# Designing a minibinder against Nocardia EspC

The target is the excreted virulence factor EspC (Type VII ESX diderm) from Nocardia.

Target sequence: MSGSNALSVDIEGLRGAAATLRDGSATLRRQSRRVDDHAFGGSGEQAGRNYARQGSAVHSGFEHVADCLRNWGMALAATADVFDSAASEYQRLDRERAARISGG

Starting binder: MISSFLSYIKSIQKKKLNKEIKELLEPIKEFIDDIKKDGEENPEKIIDDLKEQLKLLLEIYKDSKVDPDGPGSPLGKLIEFIKRR

All structures and binding outcomes here are computed predictions, not measurements.

## Q13N and D49E

Binder Q13, in helix 1, rests against target W72, and binder D49, in helix 2, against target F40. Shortening the first and lengthening the second is predicted to boost binding, and this variant becomes the parent. Both residues keep their aromatic partners, so the contacts leave the gain unexplained.

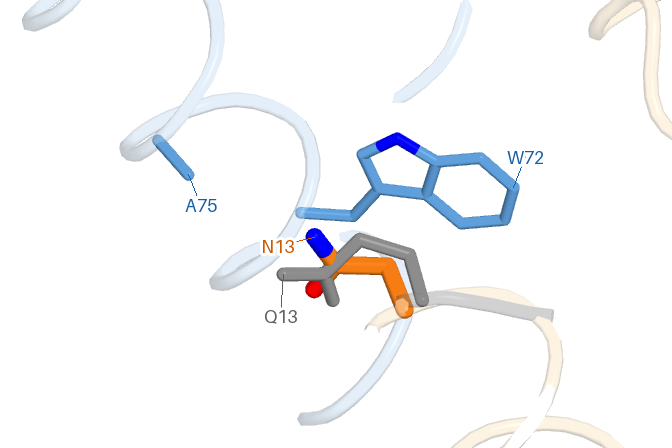
Q13N beside target W72 and A75, with the old side chain gray, the new one orange and target residues blue. Dashes in these pictures mark polar contacts in a single prediction; only those that persist from model to model count as bonds in the text.

## L17E, P27I and F31A

Along binder helix 1, L17 meets target C68 and L69, P27 meets A57, and F31 lies against F40, A47, Y51 and Q54. The variant is predicted to bind far worse, with no reliable placement on the target. Putting a charge against a nonpolar patch and removing a well-packed ring are both plausible causes.

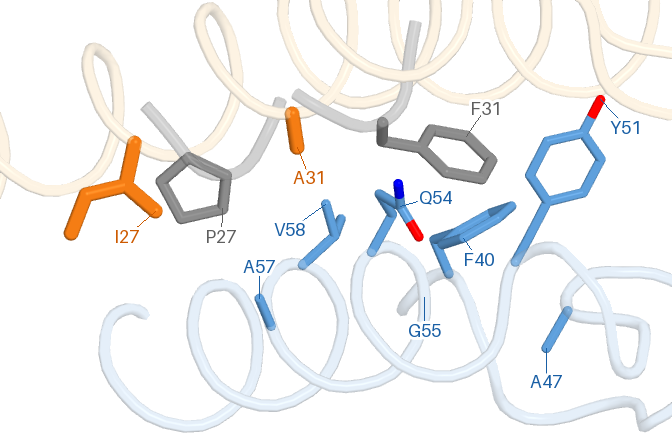
F31A and P27I with target F40, A47, Y51, Q54, G55, A57 and V58.

## L17M, E20Q and L56V

Binder L17 contacts target C68 and L69, E20 contacts H64, and L56, in helix 2, spans R34, V35 and H38. These conservative mutations are predicted to diminish binding sharply. M17 and Q20 both reach target V65, but V56 keeps only R34, and binder Q53 loses a hydrogen bond to the target backbone. Looser packing along helix 2 may contribute.

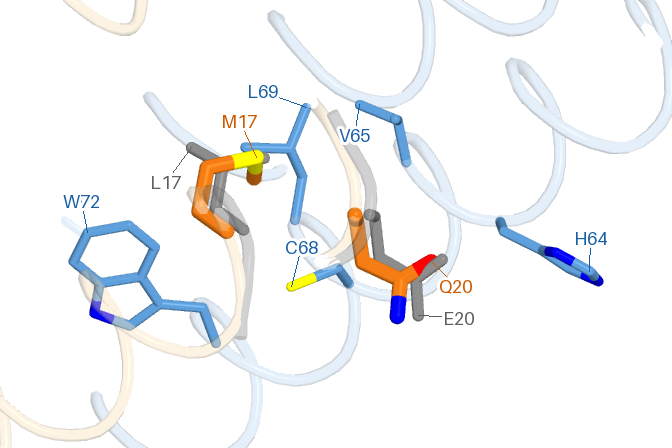
L17M and E20Q with target H64, V65, C68, L69 and W72.

## K14E, D63K and P74K

Binder K14 grazes target W72, D63 brushes Q31 and R34, and P74, in helix 3, has no stable partner. This variant is predicted to bind more tightly and becomes the parent, retaining N13 and E49. E14 now packs against target W72 and K63 against Q31, while K74 forms a salt bridge with D23. Long side chains seem to engage these partners better, though no single mutation can take the credit.

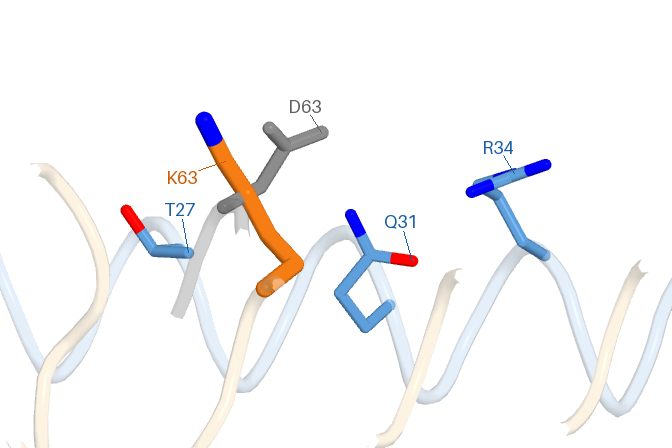
D63K with target T27, Q31 and R34.

## K10N, Q53K and D67V

Binder K10 skims target W72, and D67 sits in a loop without a regular partner. Binder Q53 hydrogen-bonds to the backbone of target H38 and packs against F40 and F62. The predicted binding is much weaker. N10 gains a hydrogen bond to W72, but K53 loses the backbone bond and brings a charge beside aromatic rings, which may be costly. V67 finds no partner.

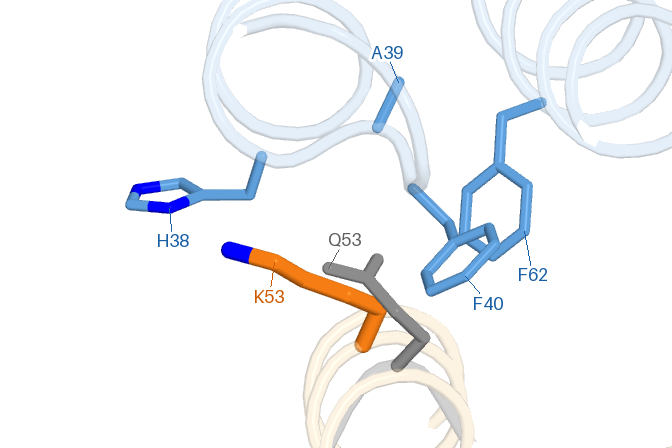
Q53K with target H38, A39, F40 and F62.

## I2P, I9L and E20A

In helix 1, binder I2 touches target F83, I9 lies loosely by W72, A75 and L76, and E20 contacts H64 and V65. The combination is predicted to be harmful. P2 and A20 keep their partners, and L9 settles against A75 and L76. Binder L17 loses target C68 and I60 loses target V35, so the cost may be indirect.

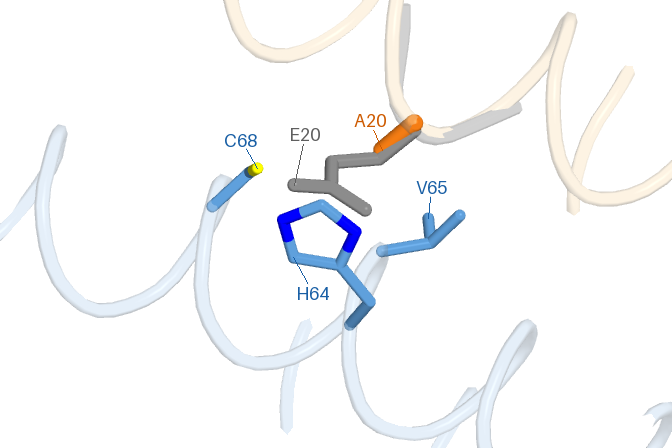
E20A with target H64, V65 and C68.

## I35V and S64A

Binder I35, late in helix 1, packs against target Y51, while S64 in helix 2 only brushes L28, L69 and W72. Trimming both is predicted to diminish binding. The valine still reaches Y51, but binder I60 loses target V35 and K63 approaches the like-charged target R34, suggesting a less favorable seat for helix 2.

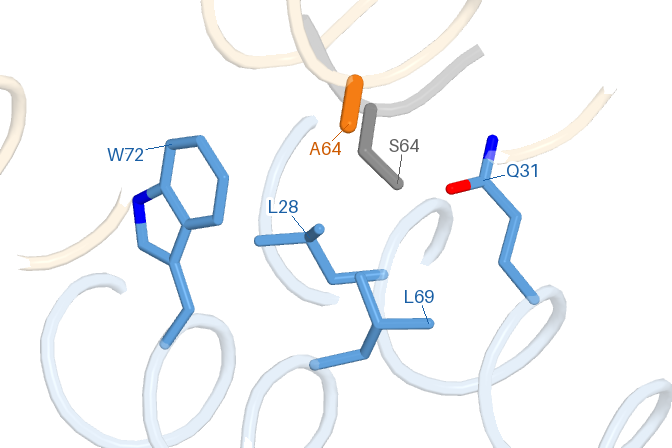
S64A with target L28, Q31, L69 and W72.

## Q53K, S64A and D67V

In the parent, Q53 bonds to the target H38 backbone, S64 makes glancing contacts, and D67 has no steady partner. With all three replaced, the binder is predicted to bind far more weakly. It shifts on the target, leaving K53 and A64 without lasting contacts and V67 just grazing target G24. Glutamine may help hold helix 2 in register.

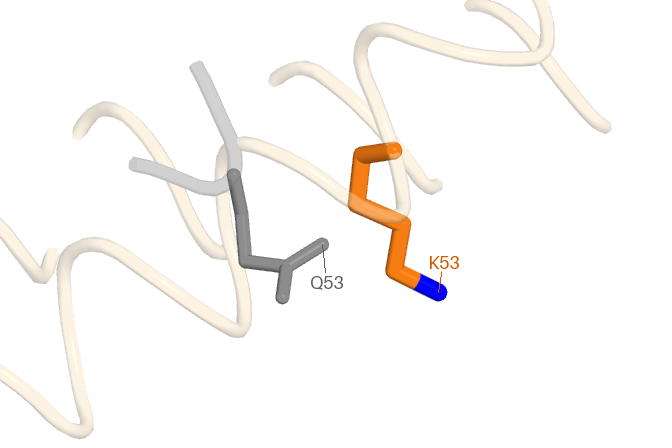
Q53K, with the old binder overlaid on the new pose and no target residue near enough to draw.

## F5I, N13F and L17M

Binder F5 rests on target T79, N13 on W72, and L17 on C68 and L69. Together the mutations are predicted to be very harmful. F13 spreads onto C68 and L69 and M17 adds V65, but I5 disengages and binder E14 loses W72. The extra bulk may disturb the fit of helix 1; both L17M variants fare badly, though neither isolates it.

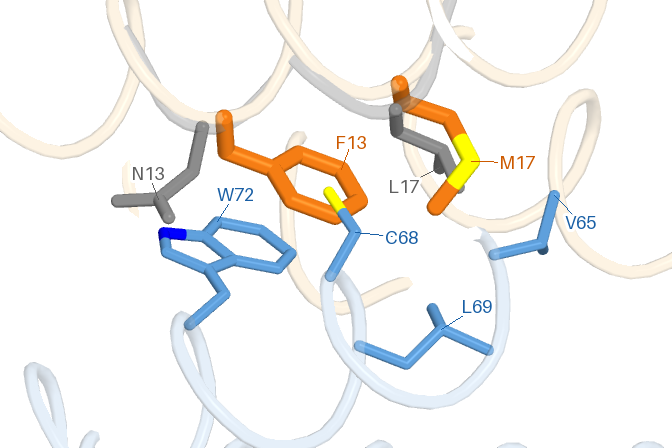
L17M and N13F with target V65, C68, L69 and W72.

## I35V and R85N

Binder I35 contacts target Y51, and the terminal R85 just reaches target V9. This pair is predicted to bind worse. N85 makes no stable contact. The valine keeps Y51, but nearby binder D34 and E40 lose their hydrogen bonds to target Q54 and Y51, although E30 picks up Q54. Isoleucine may support that polar arrangement better.

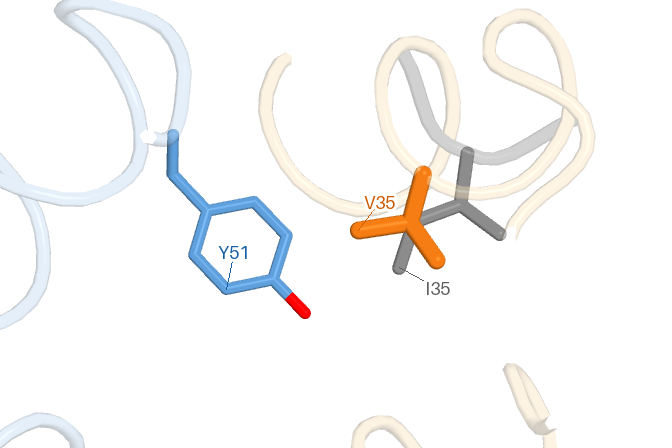
I35V beside target Y51, with the old binder overlaid on the new pose.

## I35L, Q53I and P71V

Binder I35 meets target Y51, Q53 bonds to the H38 backbone, and P71, in helix 3, nestles against G24, T27 and L28. Binding is predicted to weaken. L35 keeps Y51 and I53 packs against F40 and F62, but an isoleucine side chain cannot hydrogen-bond. V71 disengages and binder K74 loses its salt bridge, suggesting that proline helps seat helix 3.

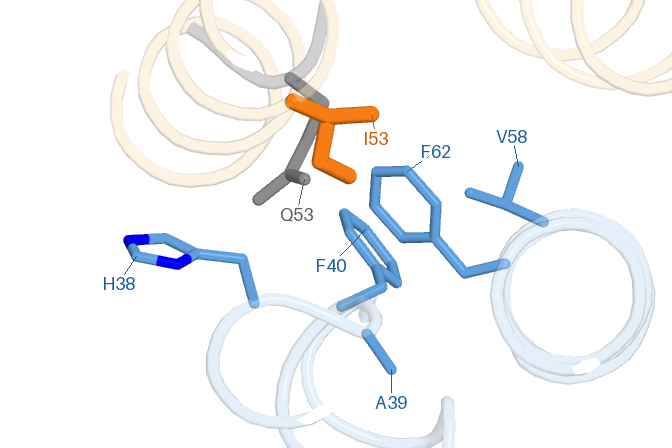
Q53I with target H38, A39, F40, V58 and F62.

## I35V and D67V

Binder I35 lies on target Y51, while loop residue D67 has no consistent target contact. Valine at both is predicted to diminish binding greatly. Neither changes partners, yet binder I60 loses target V35 and P71 loses T27. Every D67V variant does very poorly, so the aspartate may shape the loop leading into helix 3.

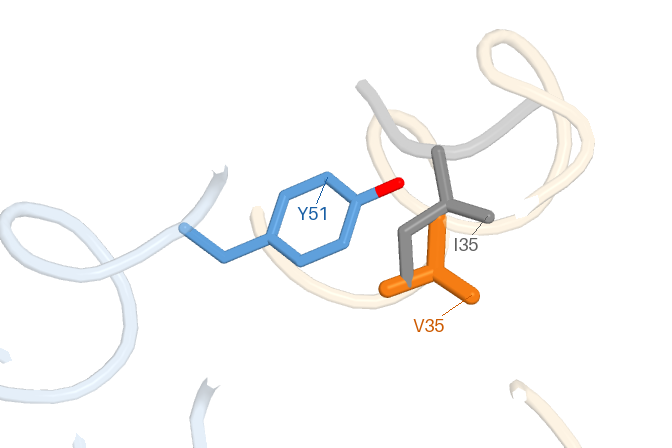
I35V with target Y51.

## K16F, L24Y and E40I

Binder K16 touches target C68, L24 fits against V58, G61 and F62, and loop residue E40 hydrogen-bonds to Y51. The variant is predicted to bind far worse, and no dependable complex emerges. Target G61 leaves a shallow hollow that may suit leucine but not tyrosine, and I40 cannot replace the hydrogen bond.

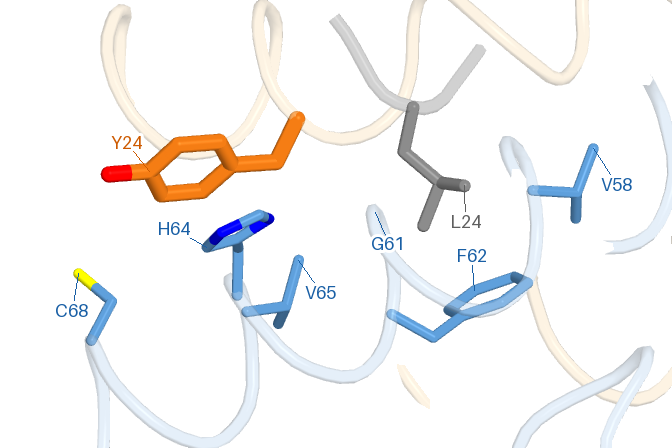
L24Y with target V58, G61, F62, H64, V65 and C68.

## L17V, F31N and K63N

Binder L17 covers target C68 and L69, F31 sits among F40, A47, Y51 and Q54, and K63 leans on Q31. Shrinking all three is predicted to be severely harmful, leaving the binding mode uncertain. As with L17E and F31A, positions 17 and 31 change together, so lost hydrophobic packing at either could be responsible.

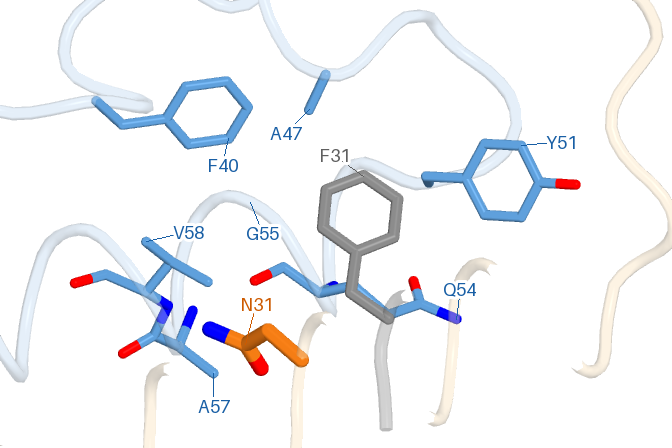
F31N, with the variant overlaid on the earlier pose, near target F40, A47, Y51, Q54, G55, A57 and V58.

## K10N and I35V

Binder K10 lies at the edge of target W72, and I35 against Y51. This variant is predicted to bind much more weakly. N10 again hydrogen-bonds to W72, and the valine keeps Y51, but binder F31 loses target A47 and I60 loses target V35. That last contact disappears whenever binder position 35 changes, hinting at an effect on the overall fit.

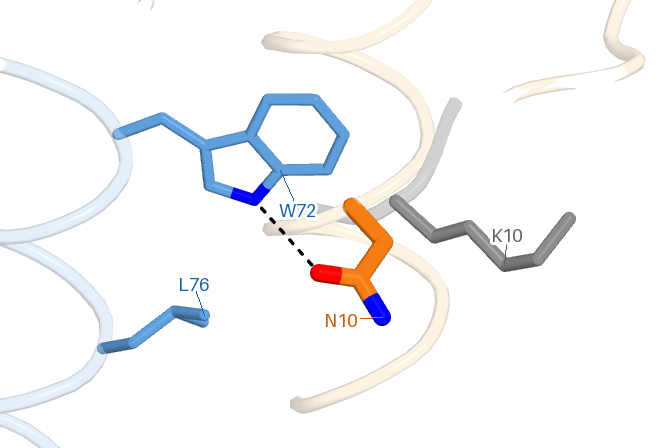
K10N with target W72 and L76.

## L24F and E49D

Binder L24 packs against target V58, G61 and F62, and E49 against F40. Enlarging one and reverting the other is predicted to diminish binding markedly. Both keep their partners, but binder E20 loses target V65, and the hydrogen bonds from D34 and E40 disappear. A ring at 24 may displace helix 1, although the reversion could also matter.

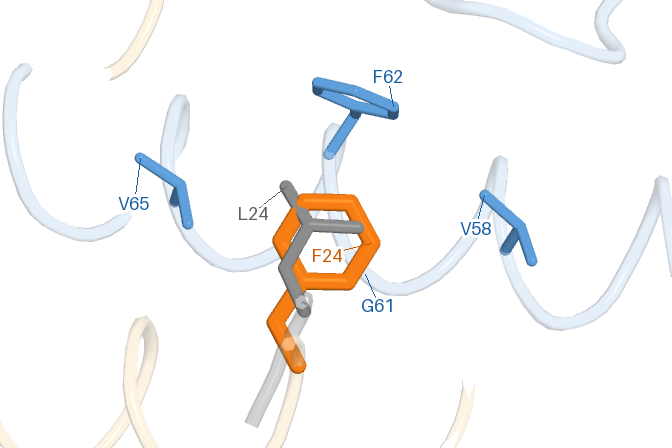
L24F with target V58, G61, F62 and V65.

## The resulting design

The best design carries Q13N, K14E, D49E, D63K and P74K. It is predicted to bind far better than the starting binder, with a confidently modelled interface.

Final binder: MISSFLSYIKSINEKKLNKEIKELLEPIKEFIDDIKKDGEENPEKIIDELKEQLKLLLEIYKKSKVDPDGPGSKLGKLIEFIKRR

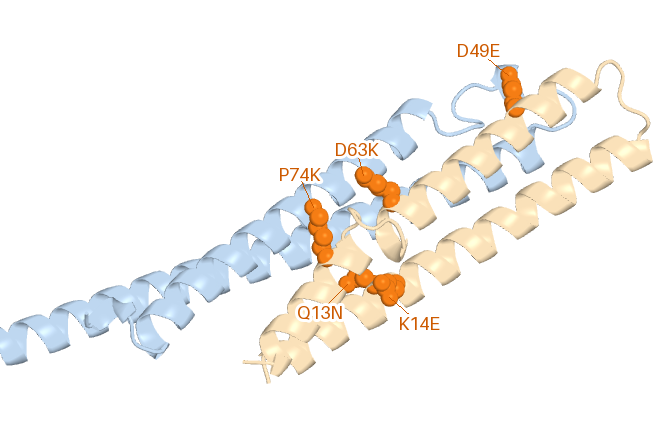
The final complex, with the target pale blue, the binder pale orange and side chains that differ from the start as orange spheres.

## What this target wants

The predictions favor a closely fitted hydrophobic stripe on binder helix 1: leucine at 17 against target C68 and L69, leucine at 24 over G61, phenylalanine at 31 between F40 and Y51, and isoleucine at 35 on Y51. In helix 2 they favor glutamine at 53, bonded to the target backbone, with L56 and I60 packing by target R34 and V35. Binder P71 seats helix 3 near target T27.

Around this core, the favored binder is polar: N13 and E14 at target W72, E49 at F40, K63 at Q31, K74 paired with D23, and acidic residues hydrogen-bonding to Y51 and Q54.

The predictions argue against rings at binder position 24, small residues at 31, replacing L17, I35 or Q53, and the mutations K10N and D67V. Since mutations always come in groups, these preferences are inferences, and a gained contact alone is a poor guide to predicted binding.